Engineer: The target is holo-[acyl-carrier-protein] synthase from Gammaproteobacteria: MIVSIGTDICSLSRIESAWRRFGDRFVERVLSAGERRAFYELAVANRAAYLCKRFAAKEALGKALGTGIGAGISWQHMEVRRRRGEAPEVVLSGEAKVRADAMGVERIHLSLSDEKDFALAFAVFESR

The starting binder is a nanobody, numbered sequentially along its chain: EVQLVESGGGLVQAGESLRLSCAASGSIYDKDLAGWYRQPPGKQREGVAAILSAGLTLYAESVKGRFAISKANAKNTVYLQMNSLRPEDTAVYYCKVEAASGNYWGQGTQVTVSS

This is the structural model for those sequences.
């Protein structure tokens, strides 16, 4: 049963502007440790899109939790993992996991897409 | 088109606080990147603080812990609370909003911190 959904669209140019101005401080606020490792292994030309997709993904997840990010829900409570050729996998921790468990969430589905100027994320929380 | 007008600048003594406001003539949306820059005397303009959606705030290392950025979208206003001011914070402070419709700058407001 679908118990919640979330969607978000993120501007590459605004993400690039924040990243240019604040550098690693921005990356560390948005990305988990695992995501930062993957990010720095990317060619530089691909890093902005990665960051924008993760930003949109975590915003979408926050909306699916019903809270948005904030009020105890942190960017660091969310990790998006992706193997080549597979759908993105979401791992929740901390207060985000507590809230998802309280909602009866058993599975999280995430789809990501991007264009030249934008990234989009769509999240579905599923129970039994 | 959006016009930005800064206010709240002035002359203060070291250790005091100021609150800058940036009023927009049009809507500021949650996804707009709002921020503050400053230009110290004889130096290049530098980023001070920014706020993105979901309340993500970012600060230059030199102001972290002392300054706080916020926005009130219902009031089309961006704020910069500046605490524990130092003479090195003396600059013209500019508001910037990066929106889908374009990038907008305010005219600047002078902040002078005397020792």
């Amino acid at each position: 049963m679908i118990v919640s959904i979330g969607t978000d669209i993120c501007s590459l140019s605004r993400i690039e502007s924040a990243w240019r101005r604040f550098g690693d401080r921005f990356v560390e606020r948005v990305l988990s440790a695992g995501e930062r490792r993957a990010f720095y292994e990317l060619a530089v030309a691909n890093r902005a899109a990665y960051l924008c997709k993760r930003f949109a993904a975590k915003e979408a997840l926050g909306k699916a939790l019903g809270t948005g990010i904030g009020a105890g829900i942190s960017w660091q409570h969310m990790e998006v993992r992706r193997r080549r050729g597979e759908a993105p996998e979401v791992v929740l921790s901390g207060e985000a996991k507590v809230r998802a468990d309280a909602m009866g969430v058993e599975r999280i589905h995430l789809s990501l897409s991007d264009e030249k100027d934008f990234a989009l994320a769509f999240a579905v929380f599923e129970s039994r | 088109e959006v016009q930005l007008v800064e206010s709240g600048g002035g002359l203060v003594q070291a250790g005091e606080s100021l609150r800058l406001s940036c009023a927009a003539s049009g809507s500021i949306y949650d996804k707009d990147l709002a921020g503050w820059y400053r230009q110290p005397p004889g130096k290049q303009r530098e980023g001070v603080a920014a706020i993105l959606s979901a309340g993500l705030t970012l600060y230059a290392e030199s102001v972290k812990g002392r300054f706080a950025i916020s926005k009130a979208n219902a009031k089309n206003t961006v704020y910069l609370q500046m605490n524990s001011l130092r003479p090195e914070d003396t600059a013209v402070y500019y508001c910037k909003v990066e929106a889908a419709s374009g990038n907008y700058w305010g005219q600047g407001t002078q902040v002078t911190v005397s020792s």

Analyst: All structures and binding outcomes here are computed predictions, and none has been measured.

Engineer: In the binder's CDR2, Tyr59 hydrogen-bonds through its backbone to target Arg25. Would Tyr59→Asp leave binding unaffected?

Analyst: No, predicted binding rises. Aspartate keeps the backbone bond and adds a salt bridge to Arg25, which probably explains the gain. This variant becomes the running best.

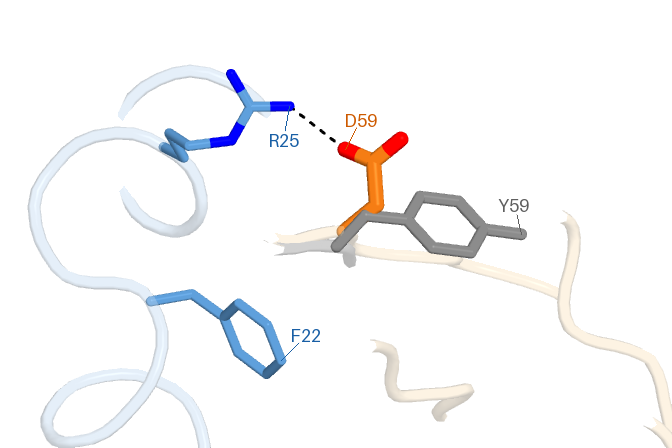
Tyr59→Asp beside target Phe22 and Arg25, with the old side chain gray, the new one orange and target residues blue. The close-ups each come from a single predicted structure, whose polar contacts are dashed; only those that persist from model to model count as bonds in the text.

Engineer: Next door, binder Leu58 rests against target Phe22 and Phe26. If Leu58→Ile/Asp59→Ser were the only difference from the running best, would binding stay the same?

Analyst: No, it is expected to decrease. Isoleucine still meets both rings, but serine keeps only the backbone bond to Arg25. The missing salt bridge is the likelier cause, though the substitutions aren't separated.

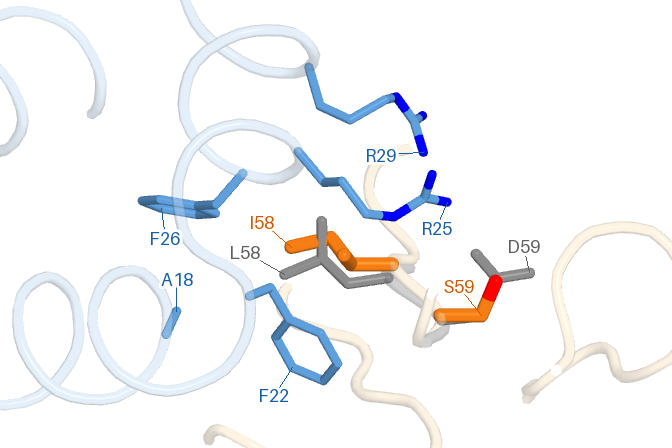
Leu58→Ile/Asp59→Ser with target Ala18, Phe22, Arg25, Phe26 and Arg29.

Engineer: Binder Thr57 makes a backbone hydrogen bond to target Arg29. With Thr57→Ser/Leu58→Asn, which also replaces that leucine on the two rings, should we expect improvement?

Analyst: No, expect a large decline. The modelled pose shifts: Ser57 bonds to Arg25 instead, and Asn58 lies against target Arg21 and Phe22, leaving Phe26. A polar amide probably suits this aromatic patch poorly.

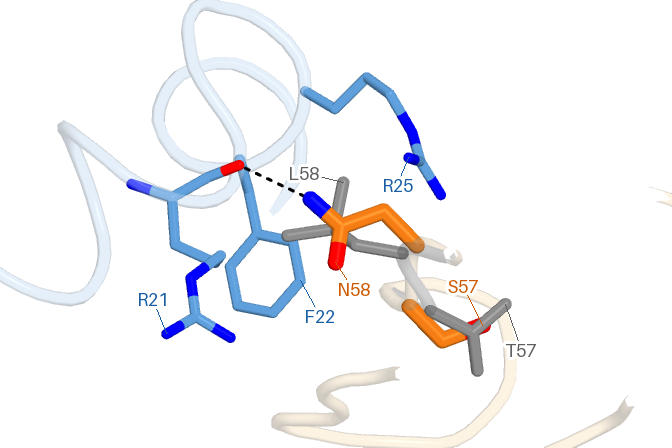
Thr57→Ser/Leu58→Asn near target Arg21, Phe22 and Arg25, with the old binder laid onto the new pose.

Engineer: Binder Lys31, in CDR1, forms a salt bridge with target Asp8 and hydrogen bonds with Ile9 and Arg14. Binder Leu56 contacts target Phe26, Arg29 and Trp75. Does Lys31→Trp/Leu56→Glu weaken or strengthen the association?

Analyst: It weakens it sharply in the prediction, which finds no reliable pose, so there are no new contacts to interpret. Either a bulky ring replacing the lysine or a charge entering a largely hydrophobic patch could be responsible.

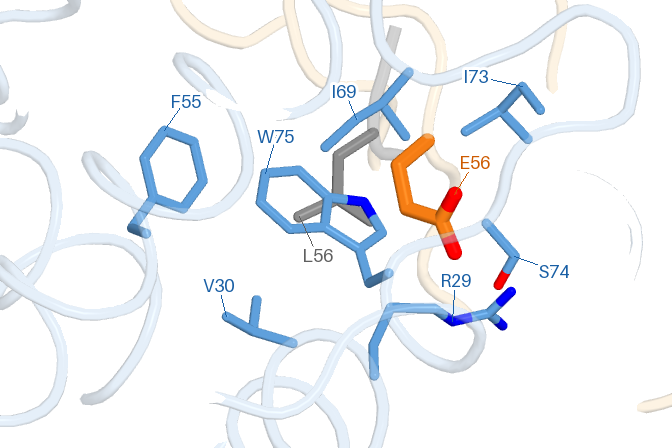
Leu56→Glu with target Arg29, Val30, Phe55, Ile69, Ile73, Ser74 and Trp75.

Engineer: Does Thr57→Ala/Asp59→Tyr, at the binder positions bonded to target Arg29 and Arg25, compromise recognition?

Analyst: Yes, predicted recognition suffers. Both backbone bonds survive, but the salt bridge goes. That fits the earlier advantage of aspartate over tyrosine, and leaves the alanine's own effect unclear.

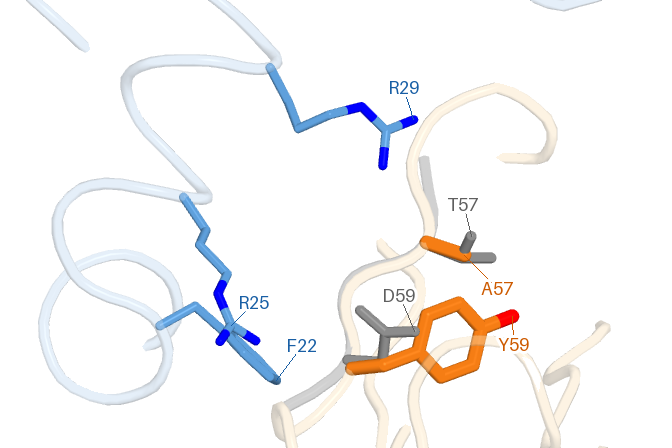
Thr57→Ala/Asp59→Tyr beside target Phe22, Arg25 and Arg29.

Engineer: Binder Ser53 hydrogen-bonds to target Glu59, while Ala99, in CDR3, only grazes target Arg14. Would Ser53→Thr/Ala99→Gly leave binding unaffected?

Analyst: No, computed binding drops. Threonine loses the hydrogen bond and makes little contact, and glycine remains at the edge of Arg14. The lost bond may matter, or glycine may loosen the loop.

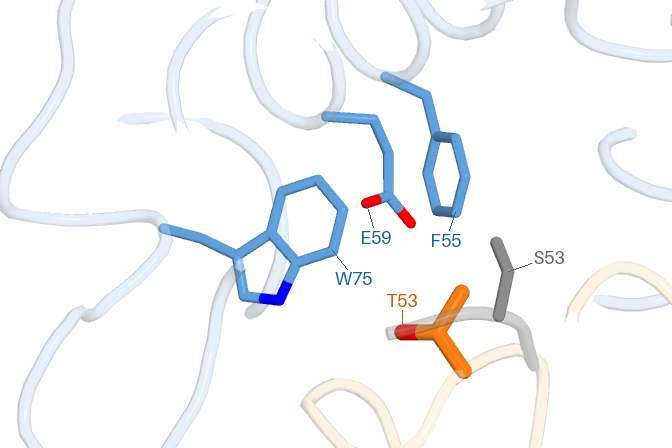
Ser53→Thr near target Phe55, Glu59 and Trp75.

Engineer: Binder Ala100 also just brushes target Arg14. With Ala100→Tyr alone, would binding remain the same?

Analyst: Yes, it is predicted to stay about the same. Tyrosine hardly reaches Arg14 either, so the ring seems to have little to work with. The alanine stays.

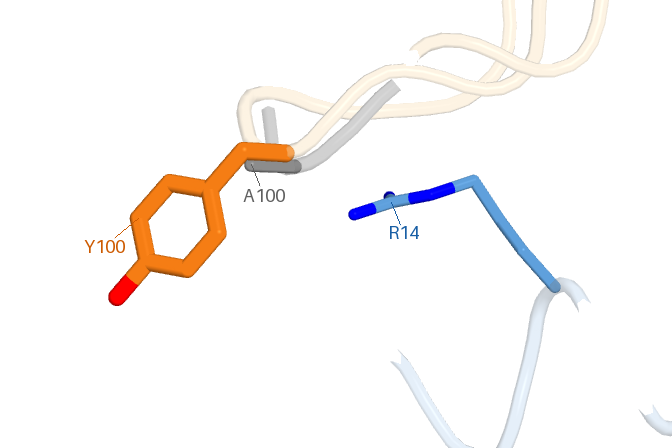
Ala100→Tyr near target Arg14.

Engineer: Binder Leu52, in CDR2, sits against target Phe26 and Phe55. Should we expect Leu52→Phe to improve the binder?

Analyst: No, expect no meaningful change. The ring keeps both partners and also reaches target Arg14, Ile15 and Ala18. There is evidently room for it, but the extra contact brings no clear predicted gain, and the running best keeps leucine.

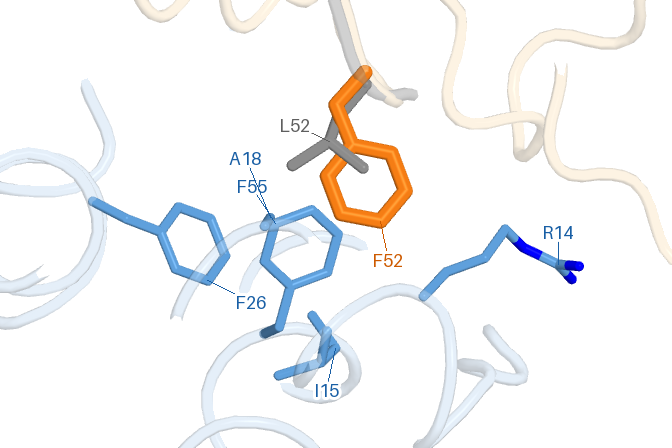
Leu52→Phe among target Arg14, Ile15, Ala18, Phe26 and Phe55.

Engineer: In CDR1, Lys31 pairs with target Asp8 and Leu33 leans on target Arg14. Does Lys31→Arg/Leu33→Tyr weaken or strengthen the association?

Analyst: It weakens the modelled association. Arginine keeps the salt bridge and the Ile9 hydrogen bond but loses the backbone bond to Arg14, which Tyr33 still contacts. Binder Glu98 also loses its bond to target Ser17. Two larger side chains may disturb the fit despite the conserved charge.

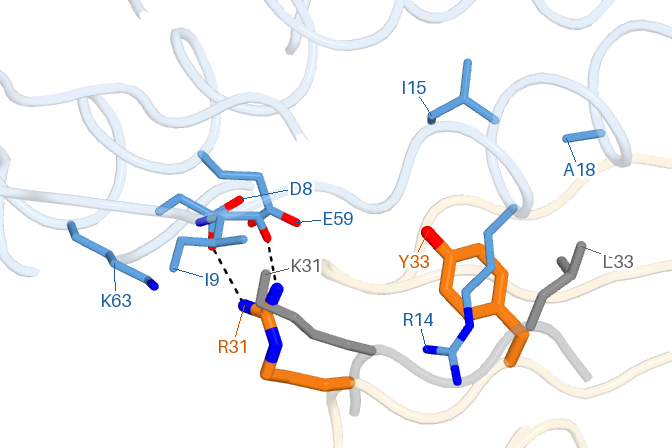
Lys31→Arg/Leu33→Tyr with target Asp8, Ile9, Arg14, Ile15, Ala18, Glu59 and Lys63.

Engineer: Binder Gly55 has no lasting target contact, and Leu56 touches target Phe26, Arg29 and Trp75. Does Gly55→Ser/Leu56→Met compromise recognition?

Analyst: No, predicted recognition improves. Ser55 meets target Ile69 and bonds through its backbone to Trp75. Met56 keeps leucine's partners and adds Val30 and Phe55, so its long, flexible side chain may fill this hydrophobic patch better. Both substitutions enter the running best.

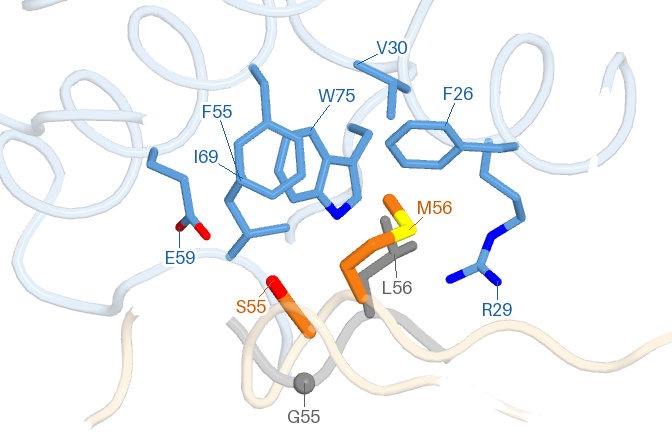
Gly55→Ser/Leu56→Met with target Phe26, Arg29, Val30, Phe55, Glu59, Ile69 and Trp75.

Engineer: Besides pairing with Asp8, binder Lys31 sits near the like charge of target Lys63. Binder Ala99 still only skims Arg14. Would Lys31→Asn/Ala99→Glu leave binding unaffected?

Analyst: Yes, essentially unaffected in the prediction. Asparagine gives up the salt bridge but hydrogen-bonds to target Ile9, Ser11 and Arg14, while Glu99 finds no stable partner. Those bonds, and relief from the repulsion, may compensate. Neither substitution is kept.

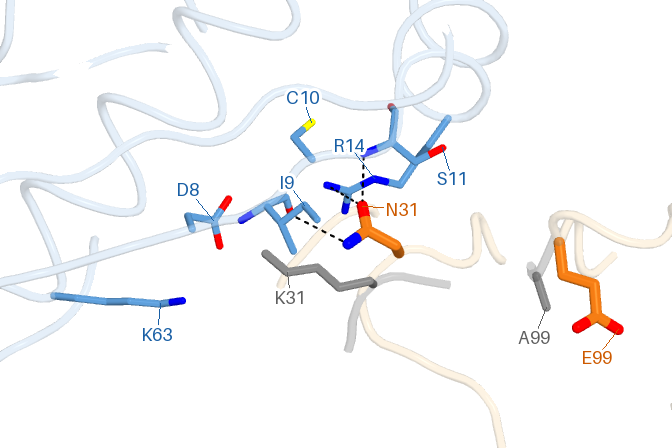
Lys31→Asn/Ala99→Glu with target Asp8, Ile9, Cys10, Ser11, Arg14 and Lys63.

Engineer: Binder Leu52 now contacts target Ala18, Phe26 and Phe55, and Ser53 bonds to target Glu59. Would binding stay the same with Leu52→Asn/Ser53→Asp?

Analyst: No, it is predicted to fall steeply, with no dependable pose. Plausibly, asparagine strips away hydrophobic packing while aspartate faces the like charge of Glu59, but their shares are unknown.

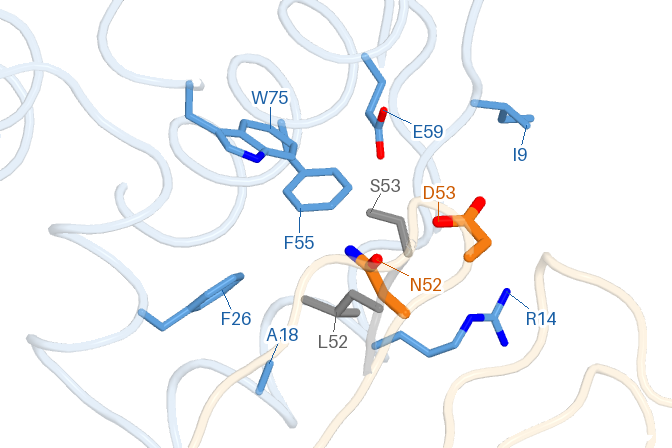
Leu52→Asn/Ser53→Asp laid onto the earlier design's pose, with target Ile9, Arg14, Ala18, Phe26, Phe55, Glu59 and Trp75.

Engineer: Take that same leucine, together with Thr57 and its backbone bond to target Arg29. Should we expect improvement from Leu52→Phe/Thr57→Ala?

Analyst: Yes, improvement is expected, and both are carried forward. Phe52 adds target Arg14 and Ile15, and Ala57 keeps the backbone bond. Binder Ala99 gains a backbone bond to Arg14, though Ser53 loses its bond to Glu59. Phenylalanine alone was neutral earlier, so the gain may depend on the alanine or on the new neighbors Ser55 and Met56.

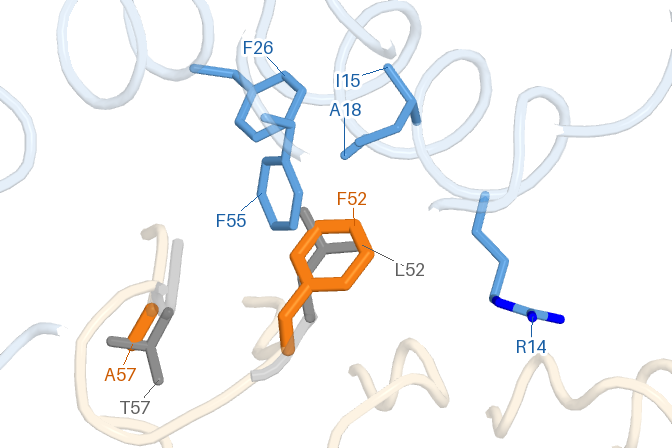
Leu52→Phe/Thr57→Ala with target Arg14, Ile15, Ala18, Phe26 and Phe55.

Engineer: Binder Ser55 now touches target Ile69 and makes backbone bonds to Arg29 and Trp75, while Lys31 still pairs with Asp8. Does Lys31→Glu/Ser55→Lys weaken or strengthen the association?

Analyst: It greatly weakens the predicted association. Glu31 keeps only the backbone bond to Arg14, and Lys55 trades serine's contacts for one with target Gly70. A negative charge near Asp8 is probably unfavorable, but both sites lose bonds.

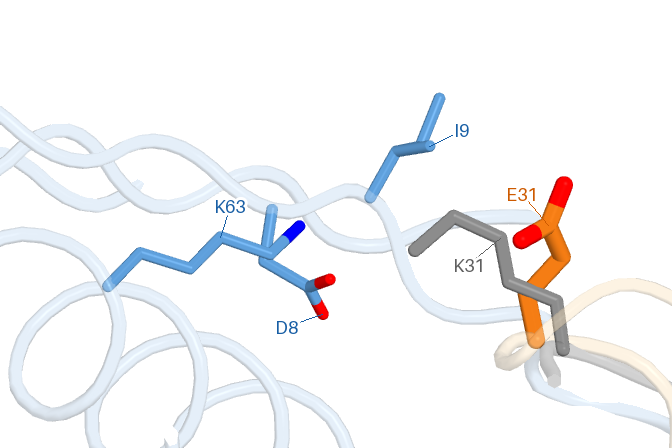
Lys31→Glu near target Asp8, Ile9 and Lys63.

Engineer: Binder Ala99 now has that backbone bond to target Arg14. Does Ala99→Leu compromise recognition?

Analyst: Yes, severely, according to the prediction. Leucine makes no consistent target contact, and binder Leu33 and Phe52 lose target Ala18 and Phe55, respectively. Extra bulk may upset this particular arrangement. Glutamate was tolerated alongside Asn31 before the bond formed, so size alone is no general explanation.

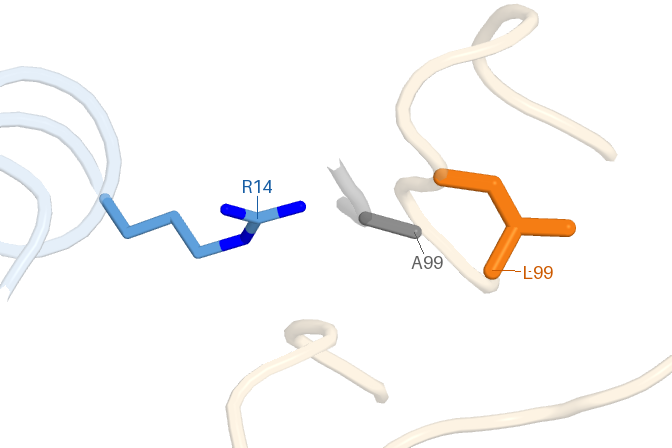
Ala99→Leu near target Arg14.

Engineer: Binder Lys31 and Asp59 form salt bridges with target Asp8 and Arg25. Would Lys31→Leu/Asp59→Glu leave binding unaffected?

Analyst: No, modelled binding drops a long way. Leucine lies against target Ile9 but cannot replace lysine's polar side-chain bonds. Glutamate, despite its charge, retains only the backbone bond to Arg25, perhaps because it is too long. Losing both bridges is a likely cause.

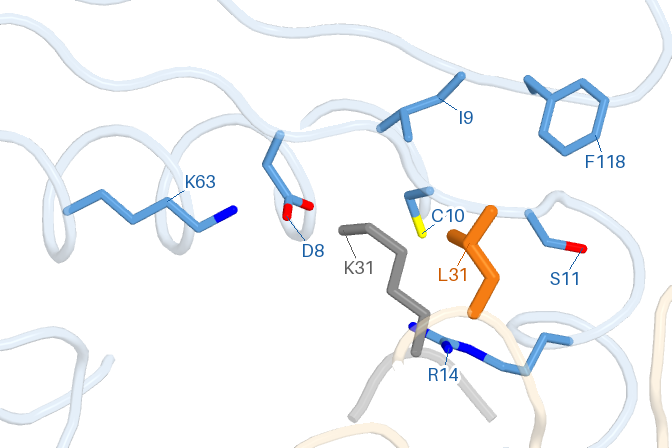
Lys31→Leu with target Asp8, Ile9, Cys10, Ser11, Arg14, Lys63 and Phe118.

Engineer: Binder Met56 contacts target Phe26, Arg29, Val30, Phe55 and Trp75. With Met56→Leu as the only difference, would binding stay the same?

Analyst: No, it is expected to decrease. Leucine loses Phe26 and keeps the rest. This isolates a benefit of methionine, probably its reach across the whole patch.

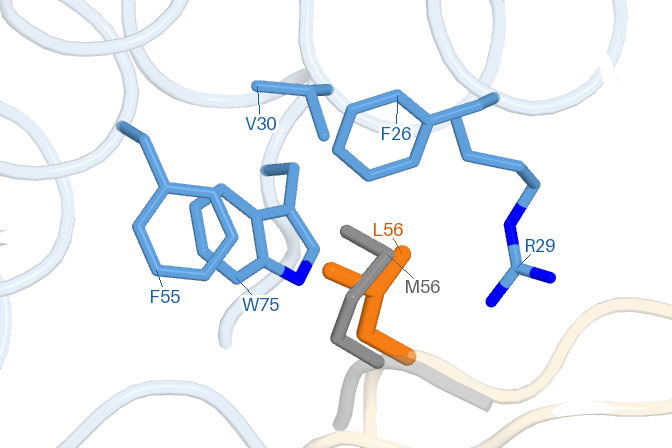
Met56→Leu among target Phe26, Arg29, Val30, Phe55 and Trp75.

Engineer: Binder Glu98 rests on target Arg14, hydrogen-bonds to Ser17 and forms a salt bridge with Arg21, while Asp59 pairs with Arg25. Should we expect improvement from Asp59→Trp/Glu98→Thr?

Analyst: No, expect a large decline. Tryptophan makes only glancing contact, and threonine keeps just the packing against Arg14. Removing two acidic partners from this arginine-rich surface probably explains it.

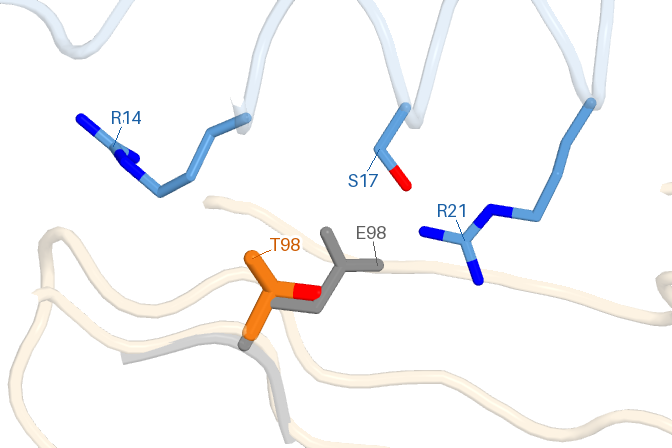
Glu98→Thr beside target Arg14, Ser17 and Arg21.

Engineer: Which design is best overall?

Analyst: The one carrying Leu52→Phe/Gly55→Ser/Leu56→Met/Thr57→Ala/Tyr59→Asp. It has a confidently modelled interface and is predicted to bind far better than the start: EVQLVESGGGLVQAGESLRLSCAASGSIYDKDLAGWYRQPPGKQREGVAAIFSASMALDAESVKGRFAISKANAKNTVYLQMNSLRPEDTAVYYCKVEAASGNYWGQGTQVTVSS

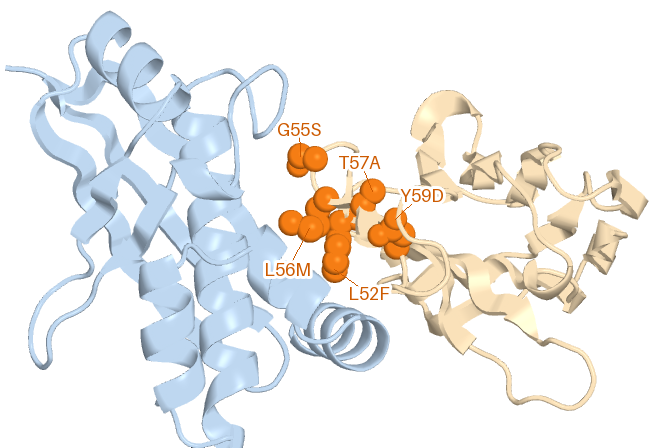
The whole final complex, with the target pale blue, the binder pale orange and side chains that differ from the start as orange spheres.

Engineer: What does this target want from a binder?

Analyst: The predictions favor a hydrophobic CDR2 center flanked by polar partners. Binder Phe52, Met56 and Leu58 cover the patch around target Phe22, Phe26, Phe55 and Trp75. Methionine beats leucine at 56, while phenylalanine at 52 helps only in combination. Small residues at 55 and 57 accompany backbone bonds to target Trp75 and Arg29.

Around that center, they favor binder Asp59 against target Arg25, Glu98 against Arg21, and Lys31 against Asp8, although a hydrogen-bonding asparagine at 31 holds level in one pairing. Ala99 suits the final arrangement beside target Arg14.

They disfavor leucine at 99 and, judging from paired substitutions, strongly polar or charged residues at 52, 56 and 58, aspartate at 53, lysine at 55, hydrophobic or acidic residues at 31, and giving up the salt bridges at 59 and 98.